# Tuning an antibody Fv against Metlim_0128

The target was Metlim_0128, a UPF0235 family protein from the archaeal family Methanomicrobiaceae. The site addressed by the antibody Fv consisted mainly of neighboring strands and the serine-rich loop between them, with a second loop and the start of a helix alongside.

Target sequence: MNLEDAVFKSGTGITITLDVSPGSKKTQFPSGYNEWRKAILCRISAPPVDGKANKEIERAVSDFFSIPKRNVSIISGQTSSLKRVLIEGIEPDRAVELLKSSINK

Starting Fv: VH: EVQLVQSGAEVKKPGSSVKVSCKASGGNFRVQEISWVRQAPGQGLEWMGGIILVIEMINYAQKFQGRVTITADESTSTAYMELSSLRSEDTAVYYCARLNDEDYATMIWGQGTLVTVSS VL: NFMLTQPHSVSESPGKTVTISCTRSSGSIDSDSLYWYQQRPGSAPTTVIYRGTERVSGVPDRFSGSIDSSSNSASLTISGLKTEDEADYYCQSEEVLEITSVFGGGTKLTVL

Structure prediction before any mutation:
Amino acid sequence: MNLEDAVFKSGTGITITLDVSPGSKKTQFPSGYNEWRKAILCRISAPPVDGKANKEIERAVSDFFSIPKRNVSIISGQTSSLKRVLIEGIEPDRAVELLKSSINK
Amino acid sequence: EVQLVQSGAEVKKPGSSVKVSCKASGGNFRVQEISWVRQAPGQGLEWMGGIILVIEMINYAQKFQGRVTITADESTSTAYMELSSLRSEDTAVYYCARLNDEDYATMIWGQGTLVTVSS
Amino acid sequence: NFMLTQPHSVSESPGKTVTISCTRSSGSIDSDSLYWYQQRPGSAPTTVIYRGTERVSGVPDRFSGSIDSSSNSASLTISGLKTEDEADYYCQSEEVLEITSVFGGGTKLTVL
């Protein structure tokens, strides 16, 4: 599992690659890792194609990293299951550590 | 609600440069991609490049690599496209464009900037 | 990088149906990042289809988009053709994780 392939240094933070799946009873981030797409899995209830779903994802990412919601933004893939998310205020190595710990539990 | 207003038409000599501005109102300028697209007379739309300011991500179409420079100024919410070493084939209408962040469906286009390259 | 290939022109009589193809040269076509634009002379393009199949609000329901994965192509279909449909039509596709975008070469639709 090369989680580092989904986490990139960007300015004062990182970007992460998400693969978002609908149909879950509750939002879950992270919910796994897809080696082929090099993307961190995220589950939500609604289709990942509109502003409500995107806000739900941003909140889940914000809560997981303990980063203020205003520092979490979807910057590409707003209508796609595959998304790039900016998270400001965290270093790549720390983010990878948290993600690995959560996914491997 | 989001508008893109571009600088006015320009007439340029071969070998010179042109810098077109694109001022955004509304939307979240910092995190959204702005693209530059041109259209020569009677020709199709041609993507030139794009920028996402907050991550300093800039990409250019291979055809324009080395001649085009895309920049942005967050304080004025203005993107710029500069094309150097102008030739007559660069005569075109130049557009900036961005995805409408209210519907995630429509593209918002600037009004276009005619650049004419003639001796 | 990839190319999107469209027919140069199509024509048909009022009331008939036309289909404009958009074939991707490499990599799989992805509806999530596929758009159709209509452009009339002297105007900027306007979006008619987004996400490959979704009609923009206000676009007549005689406009429809489809994806055919087996031919790696998208199609814009206009039924009940009207003279006001005469325009240039472009497909556009993006790579979601890269800032790269490609337009098809455009298709001139003549209604006569």

Residues are numbered sequentially along each chain, not by an antibody scheme. All structures and shifts in binding were predicted by computation, and none was checked experimentally.

In the starting model, heavy-chain CDR-H1 and CDR-H2 lay against the target's strands, while CDR-H3 reached target D50, G51 and Q78. The light-chain loops gathered mostly around the target stretch from S76 to R84. Each candidate was built on the current lead, the best design up to that point, and compared with it.

## Heavy-chain R30H and I55N, light-chain V96H

This candidate was predicted to bind far worse than the start. Heavy-chain R30 had formed a salt bridge with target E88, and heavy-chain I55 had rested on target I75. Light-chain V96 had touched target S80 and L82, with a backbone hydrogen bond to S76. The altered Fv could not be placed reliably, leaving the cause unresolved.

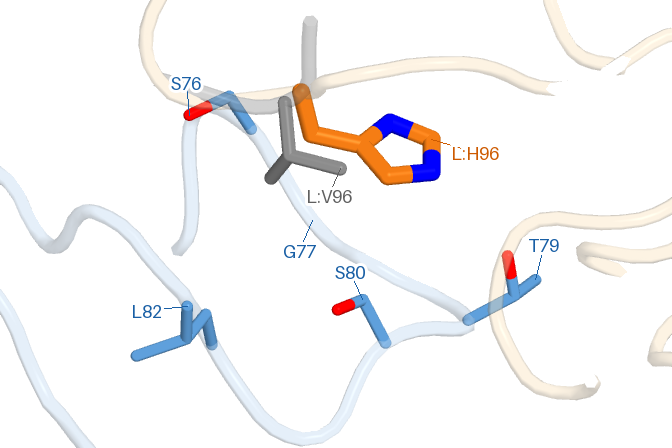
Light-chain V96H near target S76, S80 and L82, with the old side chain gray, the new one orange and target residues blue. These views use one predicted model apiece and draw its polar contacts as dashes; the text follows the consensus of the predictions, so the two can differ.

## Heavy-chain Y104T, light-chain D32Y and L97W

The modelled interface deteriorated severely with these changes. Originally, heavy-chain Y104 covered target D50, G51 and Q78, light-chain D32 hydrogen-bonded to target T79 and S80, and light-chain L97 met target L82 and R84. No dependable binding arrangement emerged, and no single change could be blamed.

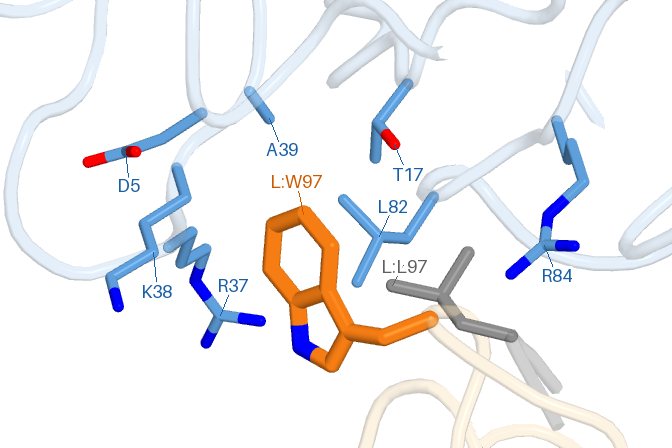
Light-chain L97W with surrounding target residues, including T17, L82 and R84.

## Light-chain D32M

This change alone was computed to be highly unfavorable. The aspartate in CDR-L1 had sat against the target's T79 and S80 loop, an apparently sensitive spot in the starting design. With methionine, the complex was too uncertain to show why.

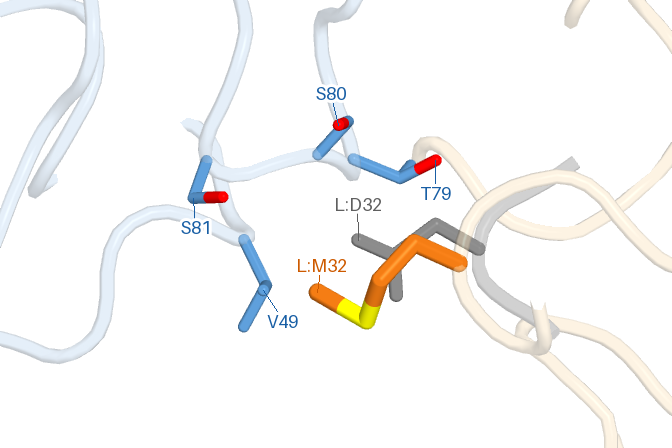
Light-chain D32M beside target V49, T79, S80 and S81.

## Heavy-chain Q32F

Phenylalanine at this CDR-H1 position made the modelled interaction stronger. Glutamine had found no consistent partner, whereas the ring lay against target Q78, plausibly offering a broad surface for that side chain to rest on. Elsewhere, heavy-chain I55 gained contact with target L86, and light-chain D32 exchanged its backbone hydrogen bond to target T79 for a bond to S81. This candidate became the current lead.

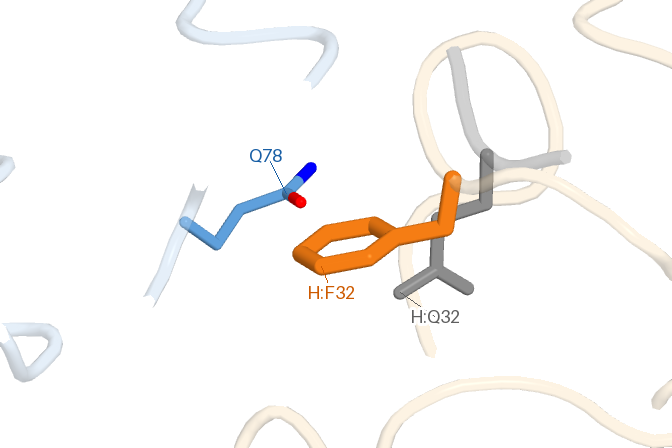
Heavy-chain Q32F next to target Q78.

## Light-chain D32N

The asparagine variant was predicted to bind worse. Aspartate had hydrogen-bonded to target S80 and S81, including the backbone of S81, but its neutral counterpart only grazed the loop. Similar shape was apparently not enough to preserve those bonds.

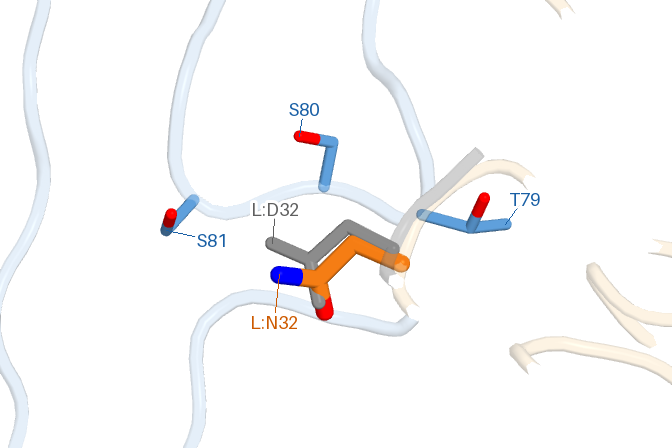
Light-chain D32N alongside target T79, S80 and S81.

## Heavy-chain R30K and M57E, light-chain T100I

Together, these changes greatly improved the modelled interface. In CDR-H2, heavy-chain M57 had scarcely reached target R84, while glutamate formed a salt bridge with it. Heavy-chain K30 gave up arginine's bridge to target E88, and light-chain position 100 had no lasting target contact before or after.

The new charge pair was the most plausible source of the gain, although it was not tested alone. All three changes were carried forward.

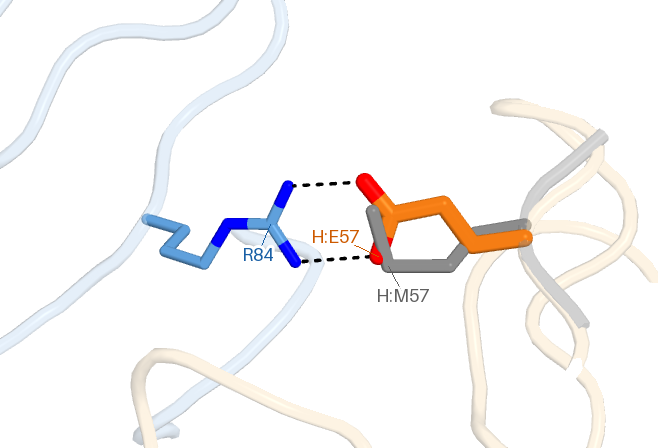
Heavy-chain M57E beside target R84.

## Heavy-chain I55L

With leucine here, the modelled interaction became much weaker. The CDR-H2 isoleucine had spanned target I75 and L86, but leucine kept only I75. Heavy-chain F32 also lost target Q78, and heavy-chain Y104 lost target D50 and T79. Since the two side chains are isomers, the fit against these strands probably depended on where the side chain branched.

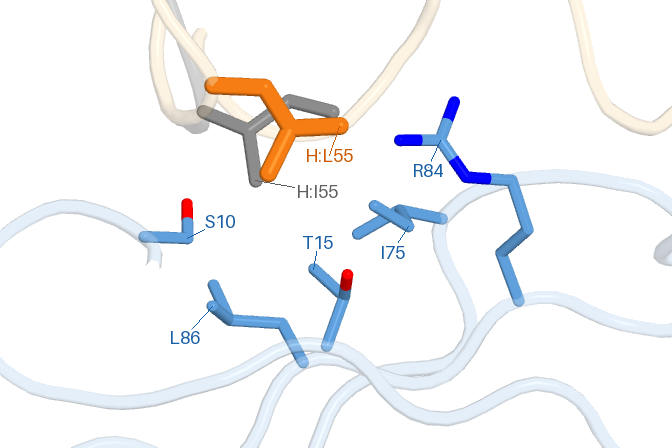
Heavy-chain I55L among target residues including I75, R84 and L86.

## Light-chain V96I

Predicted binding was essentially unchanged by this CDR-L3 substitution. Isoleucine kept the backbone hydrogen bond to target S76 and the contacts with G77 and L82, while trading packing against S76 and K83 for S80. There seemed to be room for an extra carbon but no reward for it, so valine stayed.

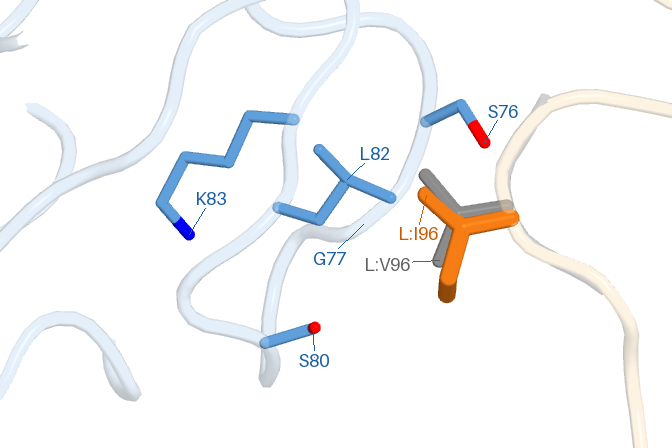
Light-chain V96I with target S76, G77, S80, L82 and K83.

## Light-chain D32F

Phenylalanine was computed to be about neutral. It replaced aspartate's hydrogen bonds with packing against target V49, S80 and S81, while light-chain R51 lost hold of target T79. The added surface may have offset the missing polar bonds. The contacts did not explain the contrast with methionine, which had been tried in an earlier design. The current lead kept aspartate.

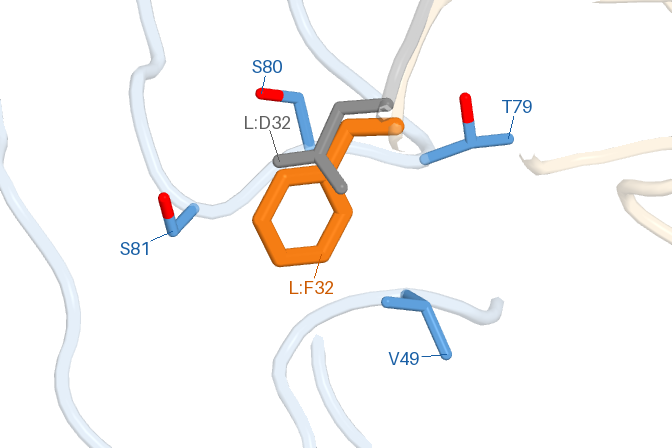
Light-chain D32F near target V49, T79, S80 and S81.

## Heavy-chain Y104E

The modelled interaction weakened with glutamate in this CDR-H3 position. Tyrosine had stretched across target D50, G51, Q78 and T79, whereas glutamate held no persistent contact. Losing a ring that linked the two target loops was a likely cause, and a negative charge near target D50 may have added to the cost.

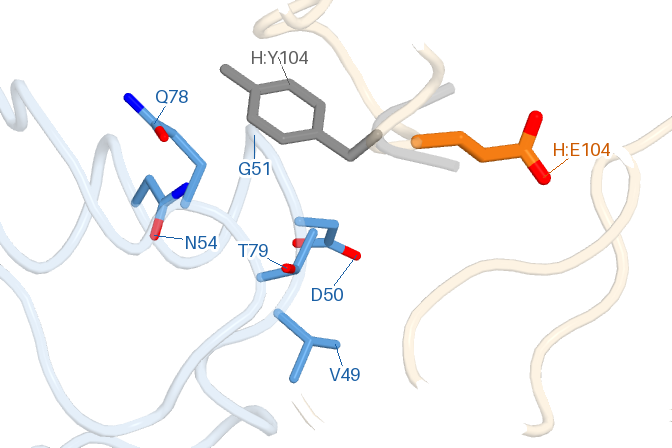
Heavy-chain Y104E with target residues including D50, G51, Q78 and T79.

## Heavy-chain E57L and Y104R, light-chain D32S

This combination was predicted to bind much worse. It removed the acid paired with target R84, the ring lying over target D50 and Q78, and the aspartate bonded to target S80 and S81. The model gave no trustworthy placement, so the individual costs remained unknown.

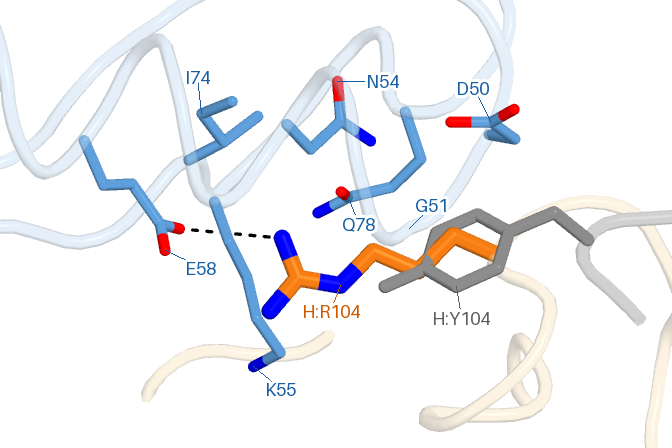
Heavy-chain Y104R near target D50, G51, N54 and Q78.

## Heavy-chain L53P

Proline in this CDR-H2 position was computed to be favorable. Neither it nor leucine steadily touched the target, so contacts did not explain the gain. Proline restricts the backbone and may have steadied the loop carrying heavy-chain V54, I55 and E57. The change joined the current lead.

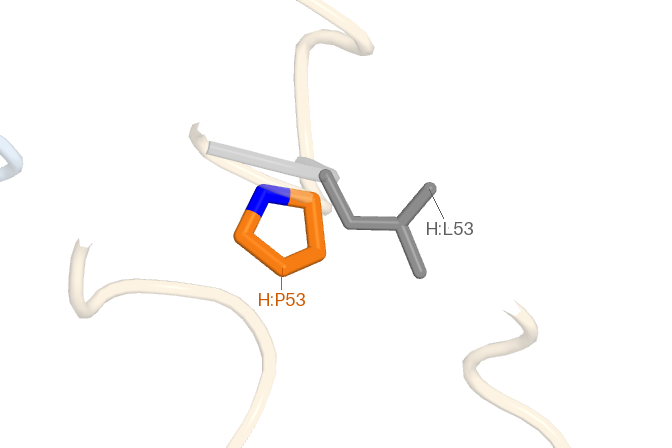
Heavy-chain L53P, with no target residue close enough to be drawn.

## Heavy-chain E57D, light-chain D32E and R51E

The modelled interface deteriorated sharply with this set. Heavy-chain D57 still paired with target R84, and light-chain E32 still hydrogen-bonded to target S80 and S81. In CDR-L2, light-chain E51 kept target V49 but lost arginine's packing against T79 and its bond to that residue's backbone. Light-chain V96 also lost packing against target S76 and K83. The charge reversal was a reasonable suspect, though it was not isolated.

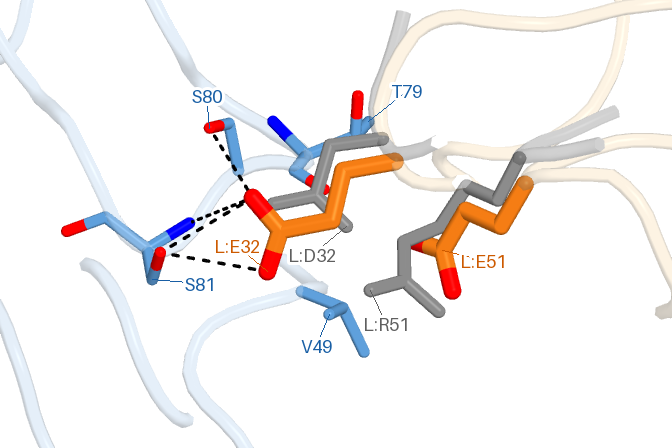
Light-chain D32E and R51E beside target V49, T79, S80 and S81.

## Heavy-chain V31Y and E57I, light-chain R51Q

These changes left the modelled interaction far weaker. Heavy-chain V31 had touched target I75, while tyrosine met S73 and made a backbone hydrogen bond to Q78. Heavy-chain I57 lay against target R84 but could not form a salt bridge. Light-chain Q51 kept the bond to the backbone of target T79 but no longer packed against that residue, and light-chain V96 lost its bond to target S76. Any of these shifts could have contributed.

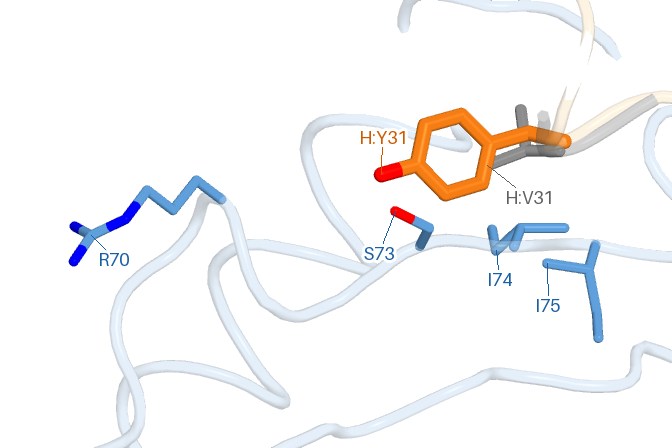
Heavy-chain V31Y near target R70, S73, I74 and I75.

## Heavy-chain V31L

The leucine variant was predicted to bind about as well as the current lead. Its contact moved along the target strand from I75 to S73, suggesting some latitude in where this CDR-H1 side chain sat. Valine was retained.

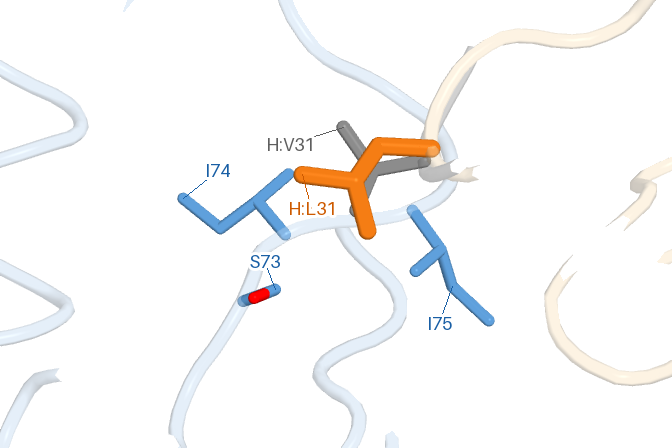
Heavy-chain V31L alongside target S73, I74 and I75.

## Light-chain D32Q

Glutamine made no appreciable difference to the modelled interaction. It preserved aspartate's hydrogen bonds to target S80 and the S81 backbone and added a bond to S81, while light-chain Y35 gained a bond to target T79. Its longer reach may have helped it engage where asparagine had not, although the backgrounds differed. The extra bonds brought no predicted advantage, and aspartate remained.

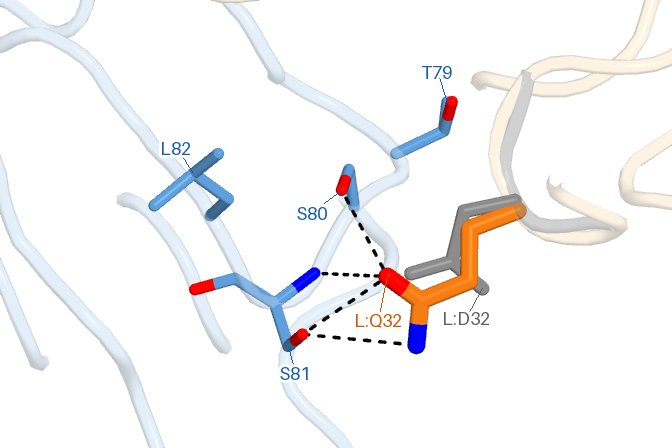
Light-chain D32Q with target T79, S80, S81 and L82.

## Heavy-chain L99D

Aspartate at this CDR-H3 position was computed to be unfavorable. Leucine had rested on target T79, while aspartate merely brushed Q78. Heavy-chain V31 and I55 lost target I75, and heavy-chain F32 lost target Q78. A short, charged side chain probably disturbed the surrounding packing, and new contacts, including a salt bridge from heavy-chain K30 to target E88, did not compensate.

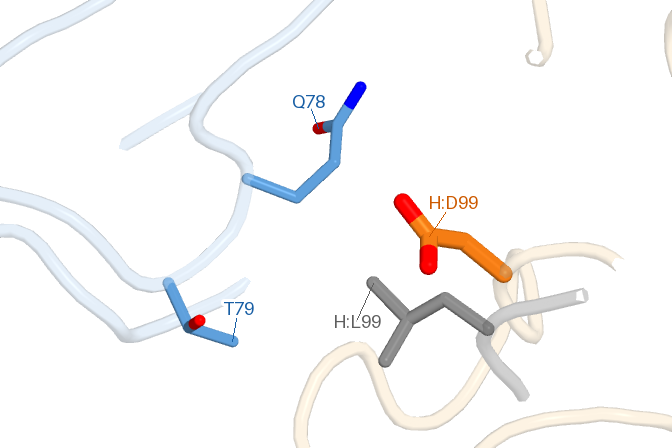
Heavy-chain L99D next to target Q78 and T79.

## The resulting design and what the predictions favor

The best design overall carried heavy-chain R30K, Q32F, L53P and M57E with light-chain T100I, and was predicted to bind far better than the start.

Final Fv: VH: EVQLVQSGAEVKKPGSSVKVSCKASGGNFKVFEISWVRQAPGQGLEWMGGIIPVIEEINYAQKFQGRVTITADESTSTAYMELSSLRSEDTAVYYCARLNDEDYATMIWGQGTLVTVSS VL: NFMLTQPHSVSESPGKTVTISCTRSSGSIDSDSLYWYQQRPGSAPTTVIYRGTERVSGVPDRFSGSIDSSSNSASLTISGLKTEDEADYYCQSEEVLEIISVFGGGTKLTVL

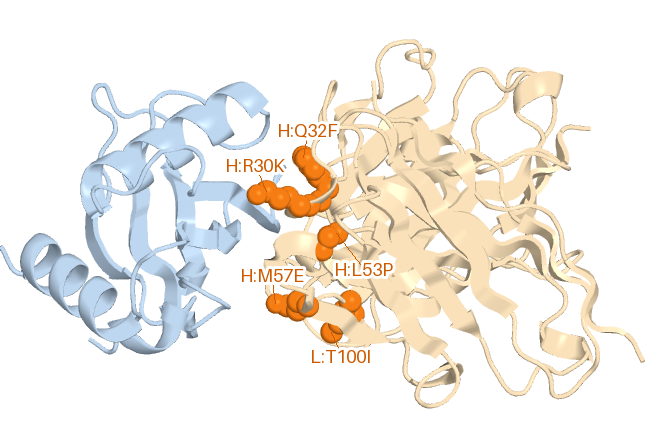
The whole final complex, with the target pale blue, the Fv pale orange and side chains that differ from the start as orange spheres.

Along the target's strands, the predictions favor aliphatic packing beside a charge pair: heavy-chain V31, V54 and I55 over target I75 and L86, and heavy-chain E57 facing target R84. Heavy-chain position 55 preferred isoleucine to leucine, and proline at 53 helped without touching the target. Over the target's loops, they favor aromatic heavy-chain F32 and Y104 around target Q78, with nonpolar heavy-chain L99 on target T79.

On the light-chain side, the favored arrangement placed V96 and L97 against target L82 and R51 against target V49 and T79, with isoleucine also tolerated at position 96. Light-chain D32 suited target S80 and S81, and glutamine or phenylalanine only matched it.

The predictions argue against methionine or asparagine at light-chain 32, acids at heavy-chain 99 or 104, and leucine at heavy-chain 55. They also caution against replacing several of these interface-bearing residues at once.